Design review of a minibinder against a YdhG-like domain

The site on this YdhG-like domain-containing protein from Bacteroidota posed a mixed chemical problem. Its strands exposed methionine and isoleucine side chains, bordered by charged residues and loops rich in polar groups. A binder had to cover the greasy surface without leaving those groups short of partners.

Target sequence: MNIPETIETFLSRYDAQVSSNAHLLRELVLQNLPQVQEQLDVSAKMIGYCYGQKYSELICMLIPSQKGLKLGFYKGVDLPDPHHLLKGNGKISRYVEIKTVEDIEKAALQTMLAEALKTYHNRNIQS

Starting binder, 75 residues: MTIEELRKAKDKLIKTESVEDAKEFVKLAKEFFKDREPKGIGLGAAIFKFDNEIEADDVDKEKAKEIAKVFKKYL

All structures and binding outcomes here were computed, and none was measured. Each round edited the current lead and was compared with it.

Round 1. F48K brought a large predicted loss. Binder F48, in helix 3, had lain against target M61, I63, G72, S93 and R94. The variant could not be placed reliably, but a charged lysine probably suited this largely nonpolar patch poorly.

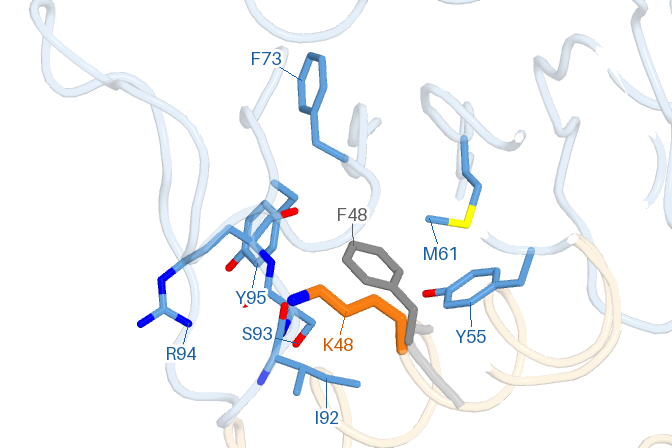
F48K overlaid on the earlier pose near target M61, S93 and R94, with the old side chain gray, the new one orange and target residues blue. In every panel, a dashed line is a polar contact in that particular model; only those that persist from model to model count as bonds in the text.

Round 2. F48H + K49E was predicted to impair binding. Besides shrinking the ring and making it polar, the pair replaced the helix 3 lysine that hydrogen-bonded to the backbone of target A44, a bond glutamate could not donate. The pose was uncertain, and either edit could have been responsible.

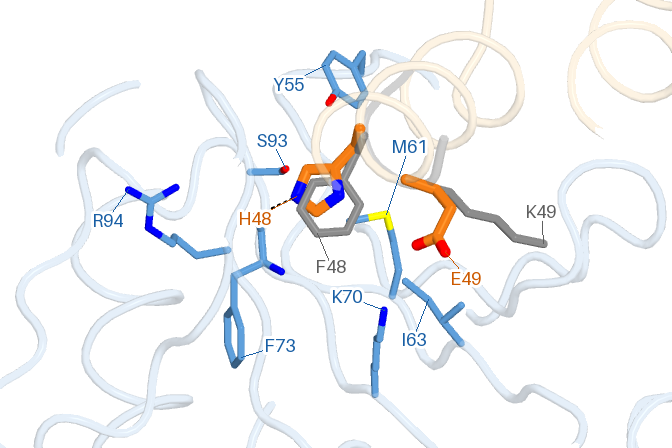
F48H + K49E near target M61, I63 and S93.

Round 3. With P38R + A46V, the predicted effect was negative. The binder's loop proline had rested on target Y55, while A46 in helix 3 only grazed target M46. Lost loop rigidity or added bulk might have mattered, but no dependable pose emerged.

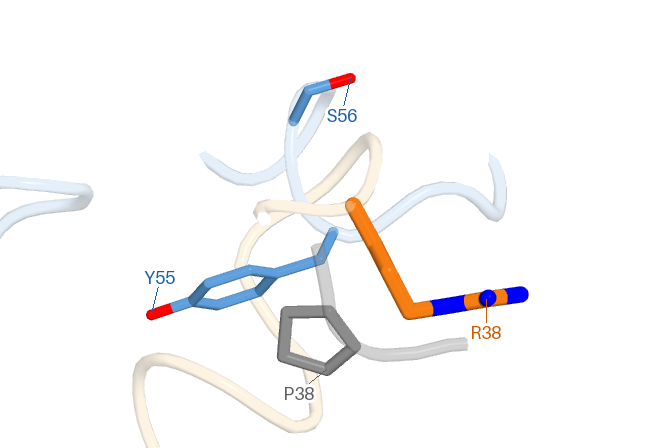
P38R overlaid on the earlier pose beside target Y55 and S56.

Round 4. K30Q + A45G gave a predicted gain and became the current lead. In helix 2, Q30 met target K91, where the lysine had made no lasting contact, perhaps because of like-charge repulsion. In helix 3, glycine gave up most of alanine's packing on target M46 and M61, while binder F48 and D51 gained hydrogen bonds to target S93 and K91, respectively. The helix may have settled differently, but neither edit was tested alone.

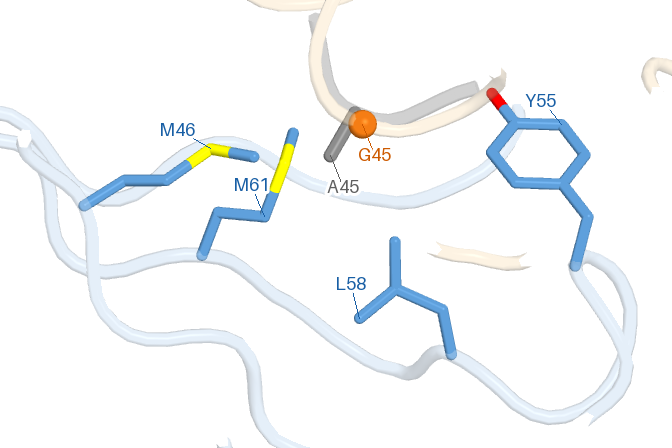
A45G near target M46, Y55 and M61.

Round 5. The modelled interaction got weaker with K34Y + Y74L. Y34 in helix 2 packed against target I92, which lysine had only brushed. In helix 4, however, L74 lost tyrosine's hydrogen bond and packing with target D41, plausibly the greater cost.

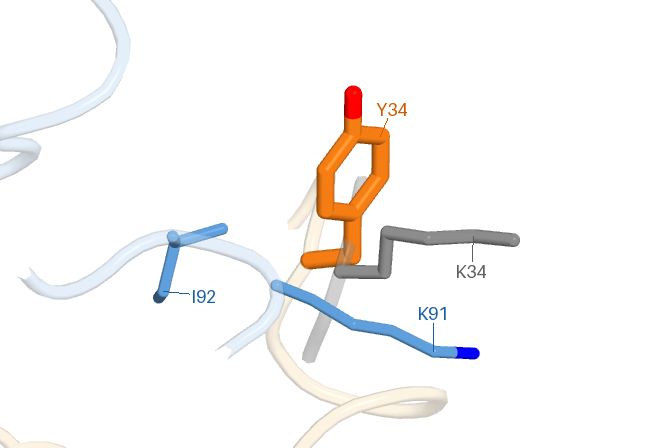
K34Y beside target K91 and I92.

Round 6. D51V + E53R, both in helix 3, was predicted to impair binding severely. Binder D51 had hydrogen-bonded to the backbone of target K91, I92 and S93 and to the S93 side chain, whereas E53 hardly reached target I63. Valine's inability to accept these bonds was a likely cause, although the pair yielded no trustworthy pose.

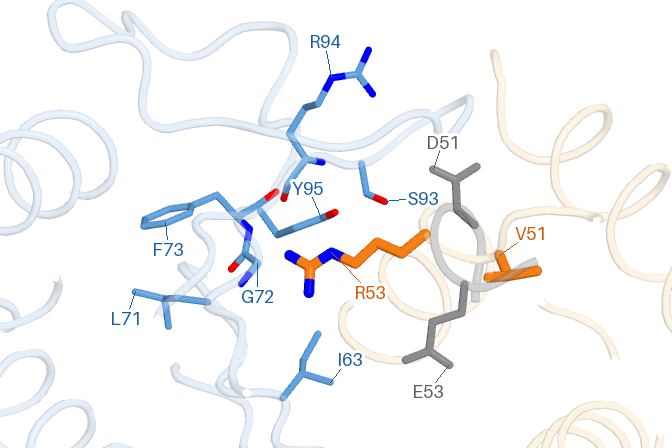
D51V + E53R overlaid on the earlier pose near target I63 and S93.

Round 7. D51E + Y74R strengthened the modelled interaction and was carried forward. The longer E51 kept aspartate's hydrogen bonds to the target's K91–S93 stretch. R74 replaced tyrosine's neutral hydrogen bond to target D41 with a salt bridge and also bonded to target S43. Elsewhere, binder E31 paired with target K91. The charge match at D41 was an attractive explanation, though the credit belonged to both edits together.

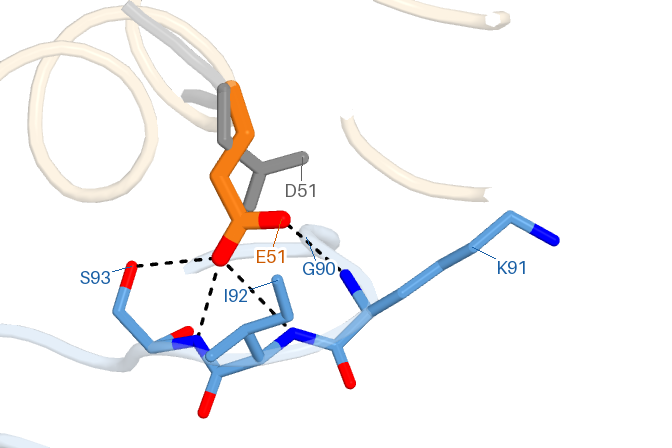
D51E beside target G90, K91, I92 and S93.

Round 8. K49M alone caused a large predicted loss. Methionine still touched target I63, but lost the packing on target M46 and the hydrogen bond to the target A44 backbone. This suggested that lysine's amino group mattered as well as its greasy stem.

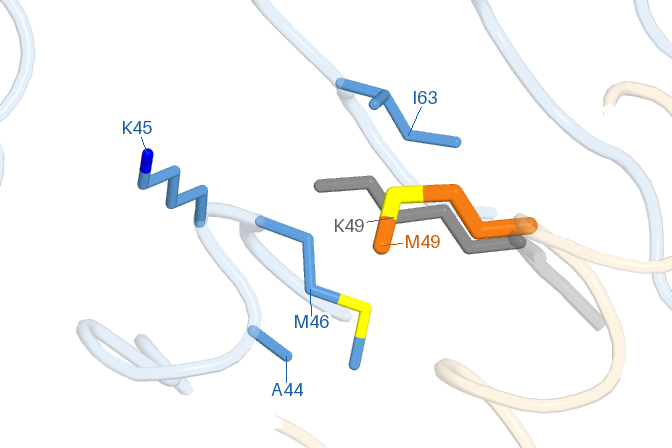
K49M near target A44, M46 and I63.

Round 9. For G40A + G42L, the predicted effect was strongly negative. Both glycines, where the binder's loop entered helix 3, had only skimmed the target. A40 made no stable contact, L42 pressed against the charged target D41, and binder I41 lost its packing on target Q39 and Q53. The turn may have needed glycine's small size or flexibility.

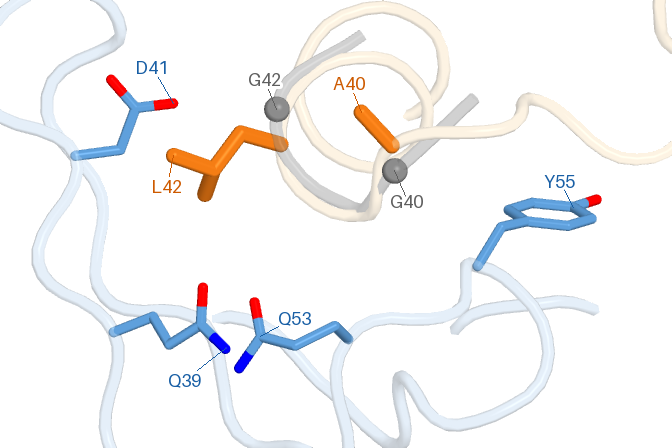
G40A + G42L near target Q39, D41, Q53 and Y55.

Round 10. R74M weakened the modelled interaction. The salt bridge to target D41 and the hydrogen bond to target S43 both vanished, and methionine found no substitute. As a single edit, it supported the value of arginine's charged tip.

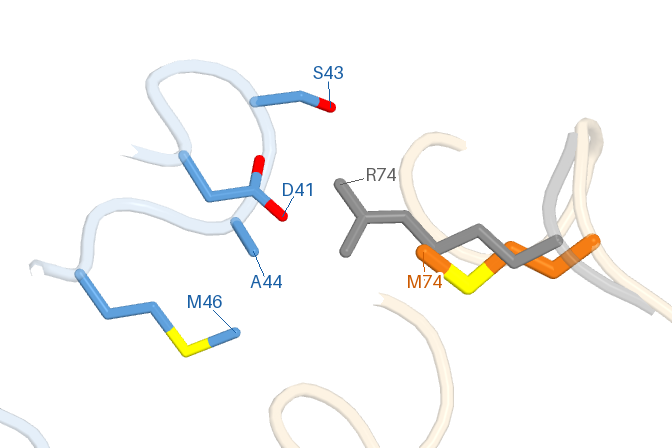
R74M near target D41 and S43.

Round 11. E66D left predicted binding essentially unchanged and was not kept. The helix 4 glutamate had only a marginal contact with target K45, so the shorter aspartate apparently gave up little by losing it.

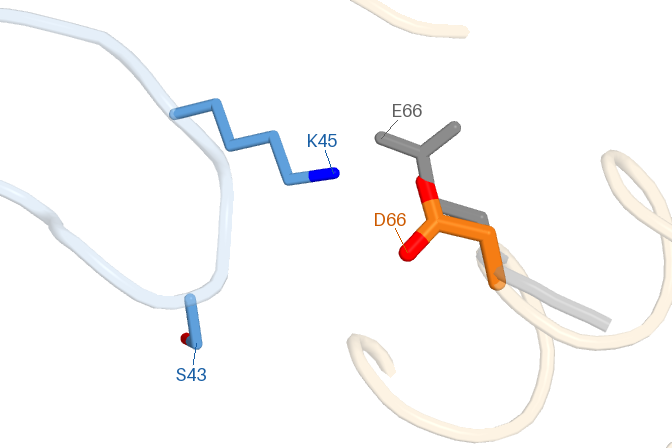
E66D near target S43 and K45.

Round 12. Q30K + R74F led to a steep predicted loss. K30 lost glutamine's contact with target K91, and F74 offered no polar group to target D41 or S43. Binder K73 took over both interactions, yet this did not rescue the pair.

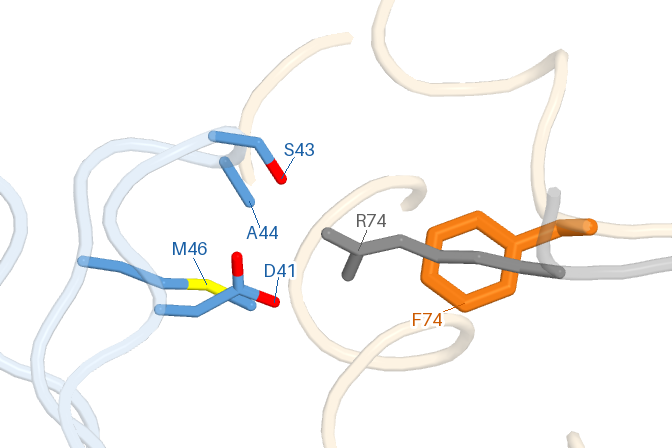
R74F near target D41, S43 and A44.

Round 13. L13Y was predicted to improve binding and became the current lead. Neither residue at this helix 1 position held a contact with the target. Binder Q30 moved from target K91 to I92, binder E31 lost its salt bridge, and binder E37 gained packing on target K54 and a hydrogen bond to target S56. Any benefit was presumably indirect, and the contacts did not establish its cause.

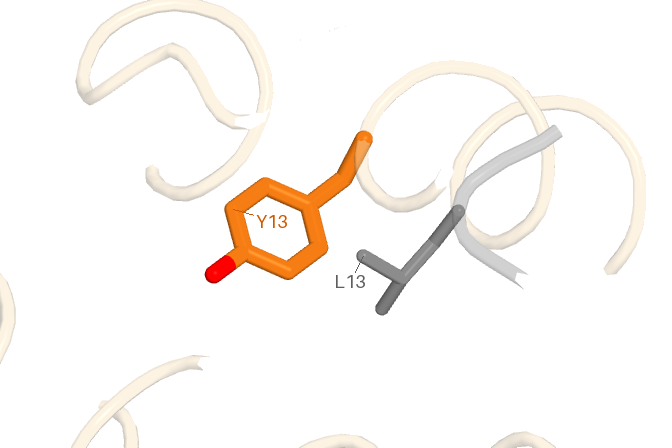
L13Y, with no target residue close enough to be drawn.

Round 14. The modelled interaction became much weaker with P38Y + K49Y. Y38 touched target K54 and Y55 and made a backbone hydrogen bond with target Q53, but Y49 lost lysine's contacts with target A44 and I63. The binder shifted, and its E37 lost the hydrogen bonds to target Y55 and S56. The new loop contacts apparently could not offset these losses.

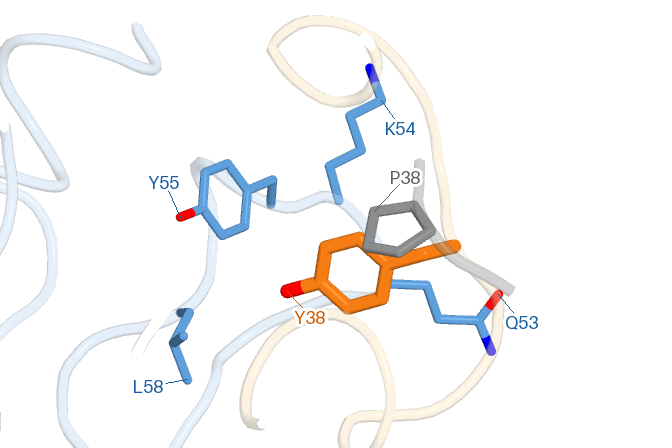
P38Y near target Q53, K54 and Y55, with the old binder overlaid on the new pose.

Round 15. Q30E + R74Y had a strongly negative predicted effect. E30 touched target K91 and I92 without forming a salt bridge. Y74 hydrogen-bonded to target D41 but lacked arginine's charge pairing and its bond to target S43. That again pointed to arginine, although the acid at binder position 30 may have contributed.

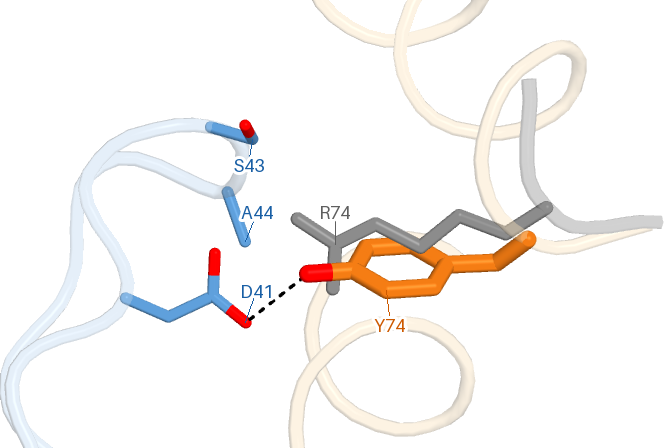
R74Y near target D41, S43 and A44.

Round 16. Q30L produced a large predicted loss. Leucine did not keep glutamine's contact with target I92, and binder E37 lost hydrogen bonds to target Y55 and S56. Glutamine may have helped seat the binder, though its modest contact did not explain so large an effect.

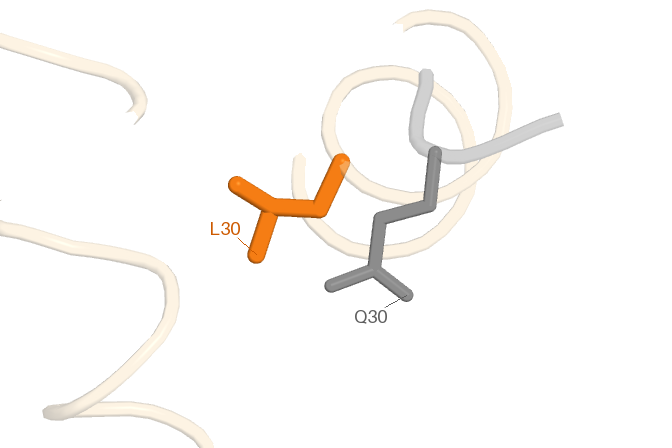
Q30L, with the old binder overlaid on the new pose and no target residue close enough to be drawn.

The best design came from round 13 and carried L13Y + K30Q + A45G + D51E + Y74R. It showed a large predicted gain over the start, with a confidently modelled interface.

Final binder: MTIEELRKAKDKYIKTESVEDAKEFVKLAQEFFKDREPKGIGLGGAIFKFENEIEADDVDKEKAKEIAKVFKKRL

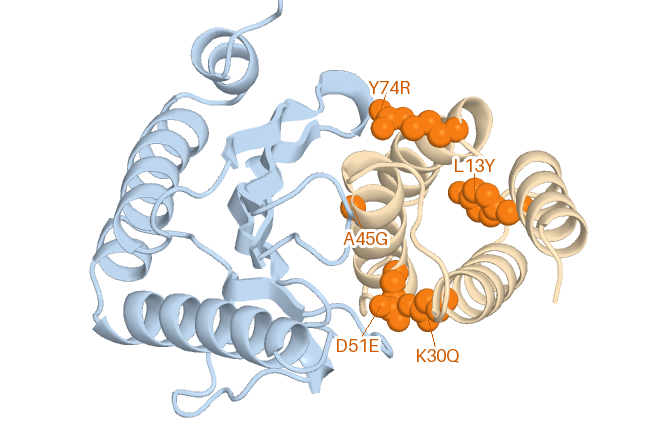
The final complex, with the target pale blue, the binder pale orange and side chains that differ from the start as orange spheres.

The predictions favored a nonpolar center held by specific polar contacts. At the center, binder F48 covered target M61 and I63, and binder I41, never varied, packed on target C50 and L58. Around them, the target was best served by lysine at binder position 49 for its A44 backbone, an acid at 51 for its K91–S93 stretch, and arginine at 74 for its D41 and S43. Binder E37 and P38 held the target's Y55–S56 loop. The favored design also had glutamine at 30, glycine at 45 and, for unclear reasons, tyrosine at 13, while position 66 tolerated either acid.

The predictions argued against charge at binder position 48 and nonpolar replacements at 30, 49 or 74. On the less certain evidence of paired edits, they also disfavored removing the acid at 51, replacing P38 or enlarging the glycines at 40 and 42.